# A nanobody loop against a single-stranded DNA-binding protein

An arginine stands out at this site on a single-stranded DNA-binding protein: set in a loop beside largely nonpolar strands, it faces both an acidic and a basic side chain of the nanobody. All effects described here are calculated at the interface of predicted structures, and none is measured.

Target sequence: MEMIARVTIRGAKTWVGNMDGKQLDTGKIYTDVELRGEDSKGTCTQELKCESSAVVKAIIHNPFPFIAEVSMVETSNGKDKGGQKVVTSIKPLQRAEAEPKKA

Starting nanobody: QVQLVESGGGLVQAGGSLRLSCAASGSFFRIVEMGWYRQAPGKERELVAAIDDGGNTEYADSVKGRFTISRDNAKNTVYLQMNSLKPEDTAVYYCNFGLEQRIGGGVLEIEYWGKGTPVTVSS

Backbone model:
């Protein structure tokens, strides 16, 4: 099952290194999400985990911010209730592709 | 986790009818939109019909007057009634749900795509 979202990516980072004897390979992106709840309005920037640094490296040279289509999977045994979404690929969108669908 | 259950496809003669259905289950805040897309061999996936939260519908020009999209909010299910079928309607039909889900401190609309339902219209 494909999970896809269109997001504004505000930033991204990678880290590849060693911590406590473990080799780590991480990627993170920072995207807008809508605030939801009583007395909430607007958006905030949320960190999303990528499958690896390679996901970020494929798009790090874009001018930020940019709009992209992100593909995701959900981990079934994550610590978060209902699982955790992990970004597997990022497709930057052209200006016309990024606009909302017209009525 | 979200799951989509698709049904209703198959083989039908030209001029016949089929009804496709697709139900979403799992954890989400609401269904923002529901729709059907199709892809014939060697062609790109194209919109067939969509229905939003307010009940507004959109149809591809090629199916207007023959296909009707509808929804059952109590069952989180979208339907596509396909009448007056033509061989050109032969394709794999994919249901699509835009769902609002919690992401950290906020929500994001995530599109979920079905596995696809084959429809074959014989002449």
């Amino acid at each position: 099952m494909e999970m896809i979202a269109r997001v504004t990516i505000r930033g991204a980072k990678t880290w590849v290194g060693n911590m406590d004897g473990k080799q780590l390979d991480t990627g993170k992106i920072y995207t807008d999400v809508e605030l939801r709840g009583e007395d909430s309005k607007g958006t905030c920037t949320q960190e999303l985990k990528c499958e690896s640094s390679a996901v970020v490296k494929a798009i790090i040279h874009n001018p930020f911010p940019f709009i992209a289509e992100v593909s995701m999977v959900e981990t079934s045994n994550g610590k978060d209730k209902g699982g955790q979404k992990v970004v597997t690929s990022i497709k930057p969108l052209q200006r016309a592709e990024a606009e909302p669908k017209k009525a | 986790q979200v799951q989509l259950v698709e049904s209703g496809g198959g083989l039908v003669q030209a001029g016949g009818s089929l009804r496709l259905s697709c139900a979403a289950s799992g954890s989400f805040f609401r269904i923002v939109e529901m729709g059907w897309y199709r892809q014939a061999p060697g062609k790109e996936r194209e919109l067939v019909a969509a229905i939003d939260d307010g009940g507004n519908t959109e149809y591809a020009d090629s199916v207007k007057g023959r296909f009707t999209i509808s929804r059952d909010n109590a069952k989180n299910t979208v339907y596509l009634q396909m009448n007056s079928l033509k061989p050109e309607d032969t394709a794999v039909y994919y249901c699509n749900f835009g769902l609002e889900q919690r992401i950290g401190g906020g929500v994001l609309e995530i599109e979920y795509w079905g596995k696809g339902t084959p429809v074959t219209v014989s002449s």

Numbering is sequential along each chain, with no antibody scheme applied. The arginine, target Arg36, forms a salt bridge with binder Glu100 and lies near binder Arg30. Most other contacts come from the nanobody's CDR3 loop. Every mutation is in the binder, and each mutant is compared with the reference, the best design so far.

## 1. L108F and Y112L

Together, L108F and Y112L are predicted to diminish binding greatly. In the reference, binder Leu108 rests on target Ala5 and Val7, while binder Tyr112 covers target Met1 and Met3. The mutant cannot be placed reliably, so either the added ring or the lost one could be responsible.

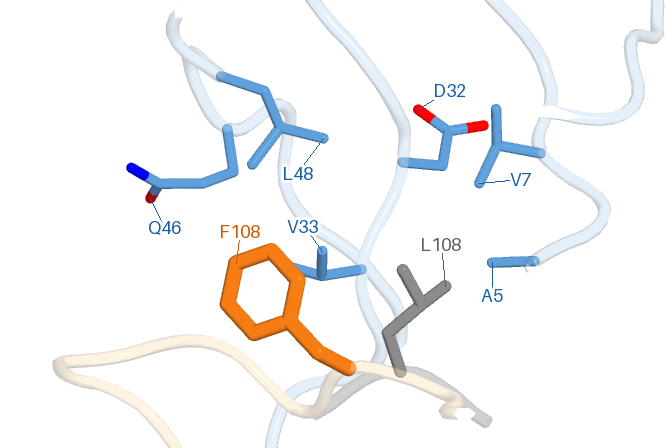
L108F laid onto the reference pose near target Ala5 and Val7, with the old side chain gray, the new one orange and target residues blue. The close-ups each come from a single predicted structure, whose polar contacts are dashed; a bond that most other predictions lack is treated as absent in the text.

## 2. Q101Y

Q101Y comes out far behind in the prediction. Binder Gln101 only grazes target Lys85, yet with tyrosine there, no dependable complex emerges. So light a contact does not explain the loss, though the ring may disturb the shape of CDR3.

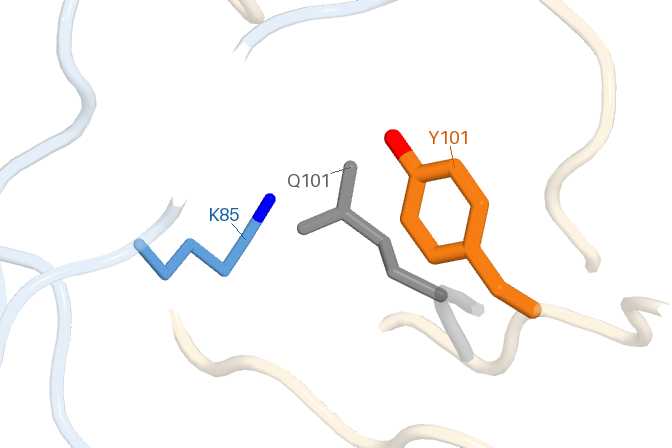
Q101Y laid onto the reference pose beside target Lys85.

## 3. E100D and Y112N

The calculation strongly disfavors E100D with Y112N, and the binding mode becomes uncertain. Aspartate keeps the charge of binder Glu100 but has less reach toward target Arg36. Asparagine offers target Met1 and Met3 a small polar group in place of a ring. Either could be costly.

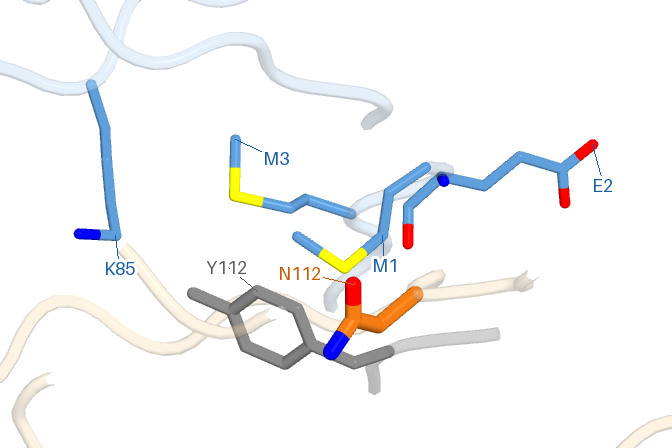
Y112N laid onto the reference pose near target Met1 and Met3.

## 4. Y112P

Y112P is computed to be highly unfavorable, leaving no trustworthy pose. Proline removes the ring that lies against target Met1 and Met3. It also constrains the backbone between binder Glu111 and Trp113, whose main chains hydrogen-bond to target Ile4 and Glu2, so both packing and strand pairing may suffer.

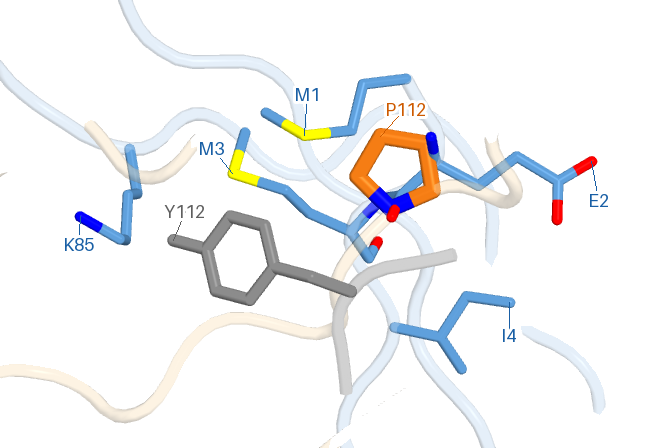
Y112P laid onto the reference pose along target Met1 to Ile4.

## 5. G105F and Y112F

G105F with Y112F comes out behind in the prediction. Despite its bulk, binder Phe105 only brushes target Leu35, Cys44 and Gln46, little more than glycine does. Binder Phe112 keeps target Met3 but lets go of Met1. Binder Trp113 also loses its backbone bond to target Glu2, and binder Ile103 and Ile110 leave target Lys85, suggesting a looser fit overall.

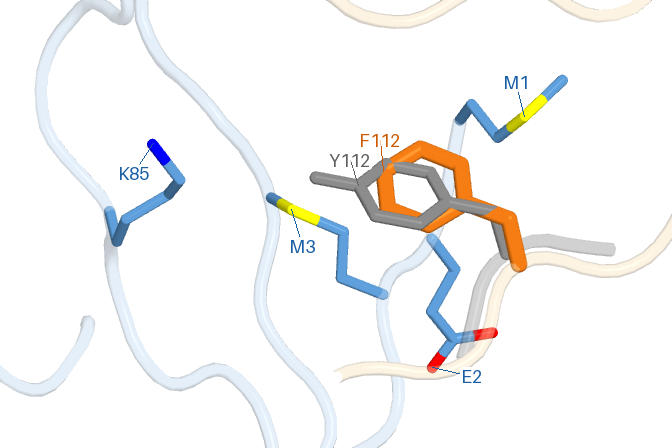
Y112F near target Met1, Glu2 and Met3.

## 6. E111V and Y112F

E111V with Y112F is predicted to boost binding, and this mutant becomes the reference. Binder Val111 retains the backbone bond to target Ile4, Phe112 touches both target Met1 and Met3, and binder Gln101 gains a hydrogen bond to target Lys85. Valine favors extended strands and may steady the pairing, but this mutant alone cannot apportion the credit.

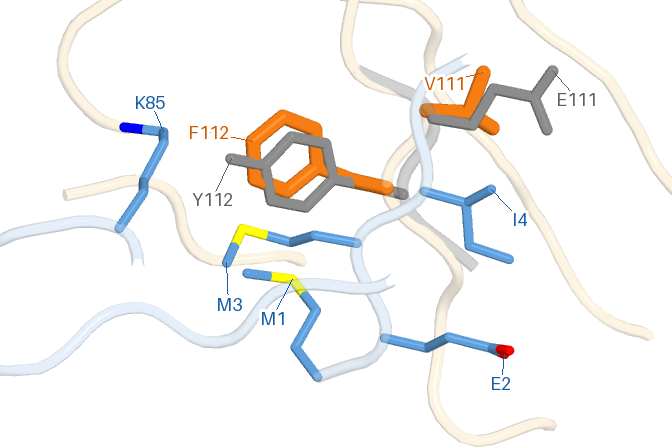
E111V and Y112F along target Met1 to Ile4.

## 7. I110F

I110F is heavily disfavored by the calculation. Binder Ile110 sits against target Met3, Met72 and Lys85. Phenylalanine keeps these and adds target Ala5, while binder Ile103 reaches target Leu48. However, binder Leu4 parts from target Met1, and binder Trp113 loses both its backbone bond and its packing with target Glu2. The larger ring probably pries the end of the paired strands apart.

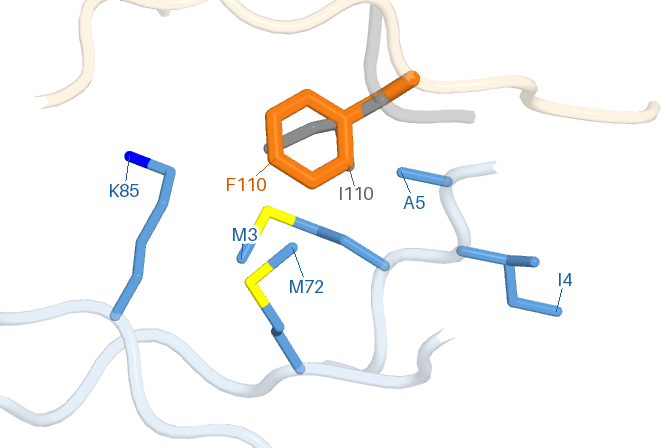
I110F among target Met3, Ala5, Met72 and Lys85.

## 8. V107G and E109I

The pair V107G and E109I falls far behind in the prediction, with no reliable placement. Binder Val107 bonds to the backbone of target Glu34 and leans on Glu34 and Arg36, whereas binder Glu109 merely skims target Ile4 and Ala5. Glycine removes packing and adds flexibility, a plausible cause, though isoleucine may contribute.

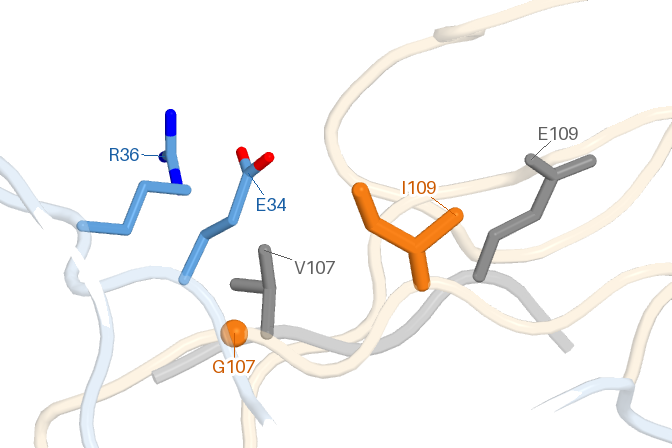
The V107G and E109I mutant near target Glu34 and Arg36.

## 9. I103M

I103M is computed to be unfavorable. Binder Ile103 contacts target Val33, and the longer methionine reaches Leu48 as well, while binder Gln101 loses its packing against target Lys85. The extra reach may not repay the exchange of a compact, branched side chain for a flexible one.

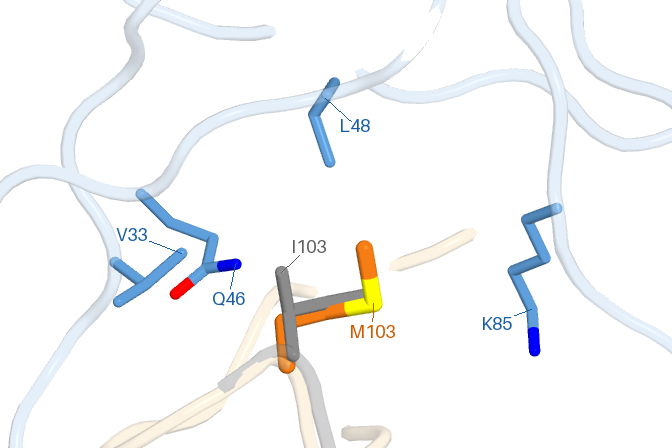
I103M near target Val33 and Leu48.

## 10. V107S and L108Y

Combining V107S and L108Y is predicted to diminish binding sharply, and the pose is left undetermined. Serine offers less nonpolar surface than binder Val107 to the side-chain stems of target Glu34 and Arg36. Tyrosine brings bulk and a hydroxyl to target Ala5 and Val7, where leucine sits. The two effects cannot be separated.

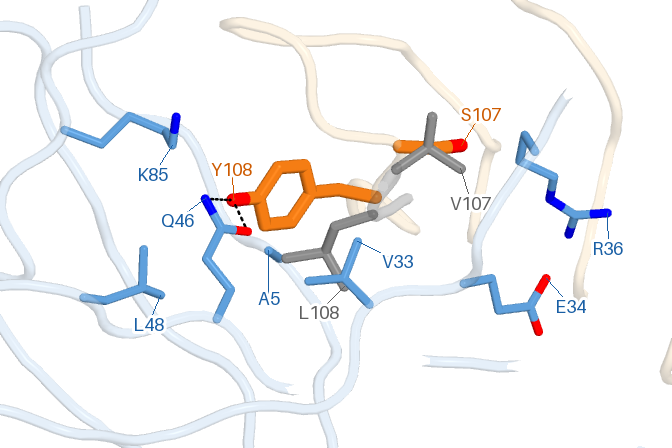
V107S and L108Y near target Ala5, Glu34 and Arg36.

## 11. F112A

F112A comes out far behind in the prediction and yields no credible complex. Alanine suits an ordinary strand backbone but cannot span target Met1 and Met3 as binder Phe112 does. This single change points to the side chain itself as important.

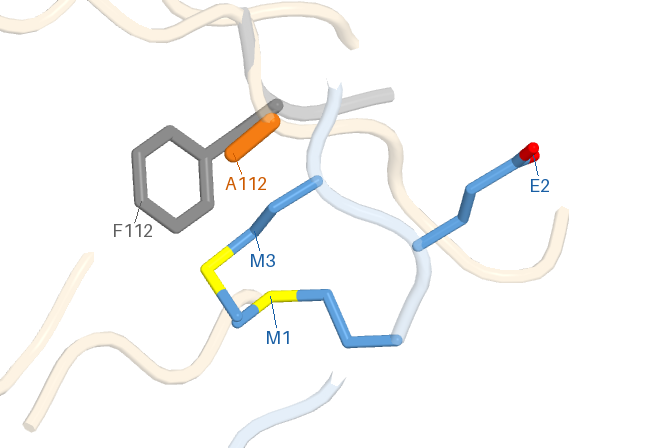
F112A near target Met1 and Met3.

## 12. F29L and V111P

The calculation strongly disfavors F29L with V111P, and no firm pose remains. Binder Phe29, in CDR1, has no consistent contact with the target, while binder Val111 pairs with the backbone of target Ile4. Proline lacks an amide hydrogen and fits strands poorly, making it the likelier cause, although Phe29 could support the nanobody's own structure.

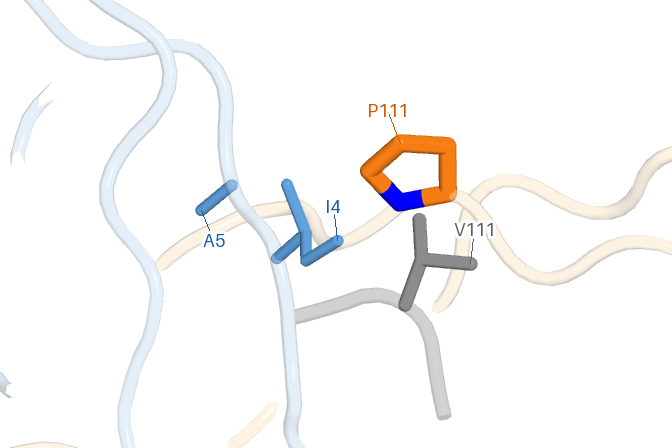
V111P beside target Ile4 and Ala5.

## 13. F112Y

F112Y is favored by the calculation and becomes the reference. Both rings contact target Met1 and Met3, and binder Gln101 actually loses its hydrogen bond and packing with target Lys85, so the contacts do not explain the gain. The design now differs from the start only by E111V, which isolates that mutation as favorable in the prediction.

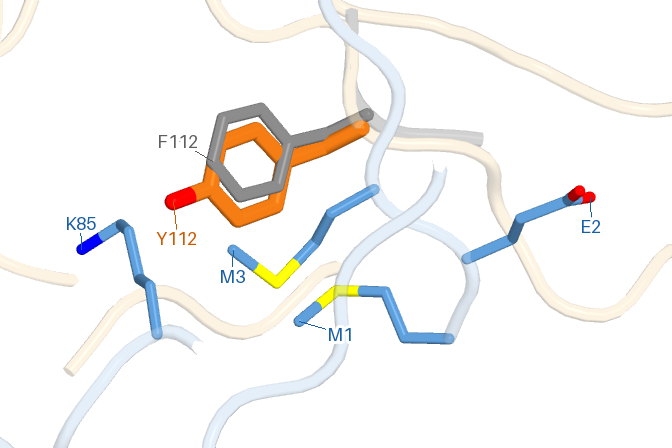
F112Y near target Met1, Met3 and Lys85.

## 14. D52T and L108F

D52T with L108F is computed to be very unfavorable, with no dependable pose. Binder Asp52, in CDR2, makes no lasting target contact. Suspicion therefore falls on the ring replacing binder Leu108 against target Ala5 and Val7, though an indirect effect of threonine remains possible.

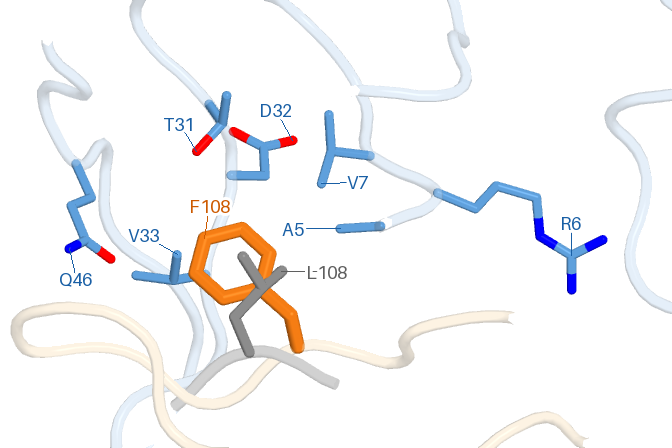
L108F near target Ala5, Val7 and Val33.

## 15. Q101R and L108I

Q101R and L108I together are predicted to diminish binding severely, and the complex cannot be modelled with confidence. Arginine puts positive charge where binder Gln101 skirts target Lys85. Isoleucine matches binder Leu108 in size but branches nearer the backbone, which could spoil the fit to target Ala5 and Val7. Repulsion, shape or both may be at work.

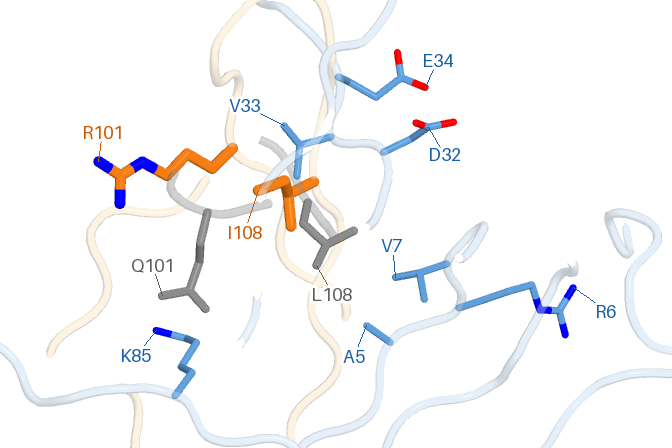
Q101R and L108I laid onto the reference pose near target Ala5, Val7 and Lys85.

## 16. V32I and G105I

V32I with G105I comes out ahead in the prediction, and both are carried into the new reference. Where glycine hardly meets the target, binder Ile105 nestles against target Leu35 and Cys44, with a backbone hydrogen bond to Gln46. Binder Val2, Gln101 and Ile103 also gain contact with target Met1, Lys85 and Leu48, respectively. Filling this nonpolar patch is a plausible explanation. Binder residue 32, in CDR1, has no steady target contact before or after, but may help indirectly.

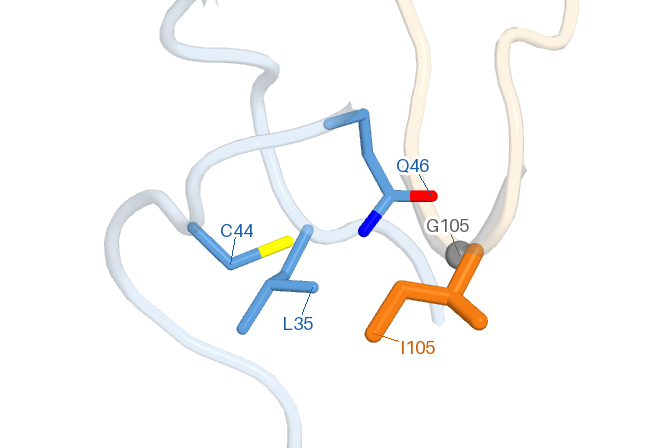
G105I against target Leu35, Cys44 and Gln46.

## 17. V107A and I110L

The calculation disfavors V107A with I110L. Binder Ala107 keeps the backbone bond to target Glu34 but gives up the packing against Glu34 and Arg36. Binder Leu110 holds target Met3 and Lys85 but misses Met72. Although binder Leu108 gains target Val33, binder Val2 and Ile103 lose target Met1 and Leu48, and a salt bridge from binder Arg45 to target Glu2 disappears. Both substitutions appear to fit less closely.

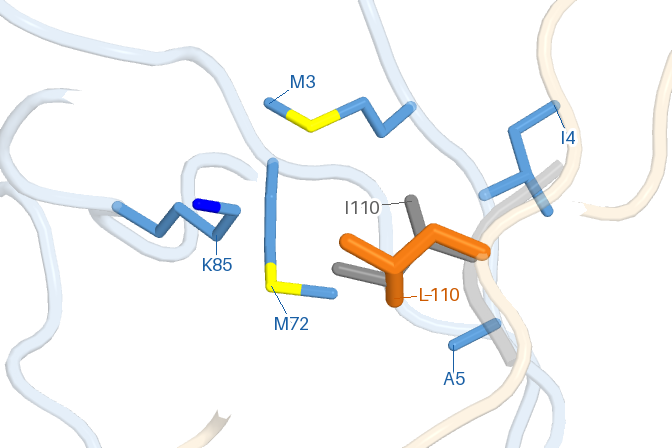
I110L among target Met3, Met72 and Lys85.

## 18. Y112V

Y112V lands far behind in the prediction, even though valine still touches target Met1 and Met3. Binder Val2, Arg45 and Ile103 lose their contacts with target Met1, Glu2 and Leu48, respectively. A new backbone bond from binder Gln1 to target Glu74, and contact between binder Ile103 and target Lys85, do not compensate. A broad ring probably seats the methionines better than a small branched group.

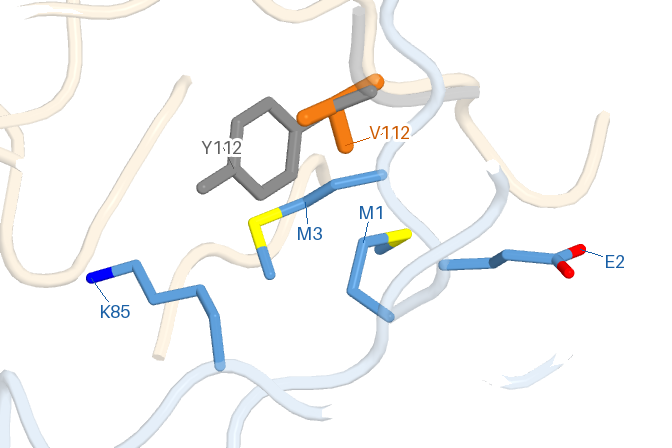
Y112V near target Met1, Glu2 and Met3.

## 19. G106H and Y112L

G106H with Y112L is computed to be strongly unfavorable, without a reliable pose. Binder Gly106 lies lightly against target Val33 and Glu34, where histidine might crowd the loop. Leucine again removes the ring of binder Tyr112 from target Met1 and Met3, though its share of the loss is unresolved.

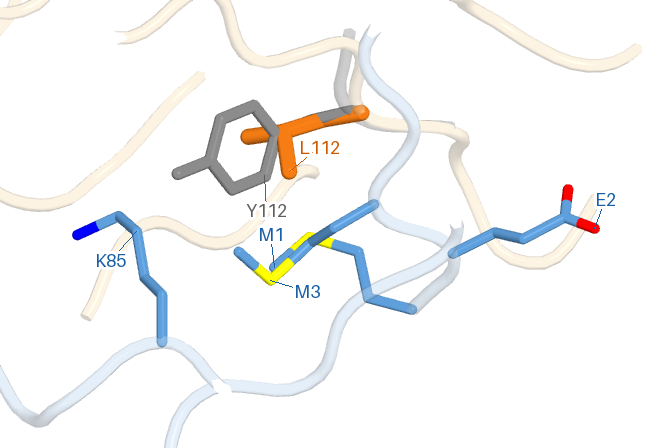
Y112L laid onto the reference pose near target Met1 and Met3.

## What the target asks of a binder

The best design is mutant 16, which carries V32I, G105I and E111V. It comes out far ahead of the start in the prediction, with a confidently modelled interface.

Final nanobody: QVQLVESGGGLVQAGGSLRLSCAASGSFFRIIEMGWYRQAPGKERELVAAIDDGGNTEYADSVKGRFTISRDNAKNTVYLQMNSLKPEDTAVYYCNFGLEQRIGIGVLEIVYWGKGTPVTVSS

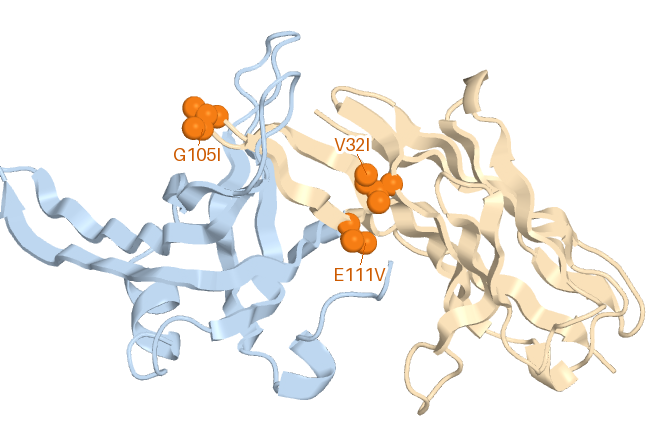
The final complex, with the target pale blue, the binder pale orange and side chains that differ from the start as orange spheres.

The predictions favor a binder that pairs backbone to backbone with the target, through Val107, Val111 and Trp113 to target Glu34, Ile4 and Glu2. At binder position 111, valine does better than glutamate. Position 112 needs an aromatic ring over target Met1 and Met3, preferably tyrosine.

Elsewhere the favored side chains are aliphatic and closely fitted: Ile110 against target Met3, Met72 and Lys85, and Ile103 against target Val33 and Leu48. Ile105 on target Leu35 and Cys44, Val107 on target Glu34 and Arg36, and Leu108 on target Ala5 and Val7 complete the surface, although these positions are varied only in double mutants. Binder Glu100 and Arg45 supply complementary charges for target Arg36 and Glu2, and Gln101 is best retained beside target Lys85.

The calculations argue against proline in the pairing strand, nonaromatic residues at binder position 112, and rings at 101, 110 and probably 108. They also give little reward to a longer or larger side chain that gains a new neighbor while loosening the contacts around it.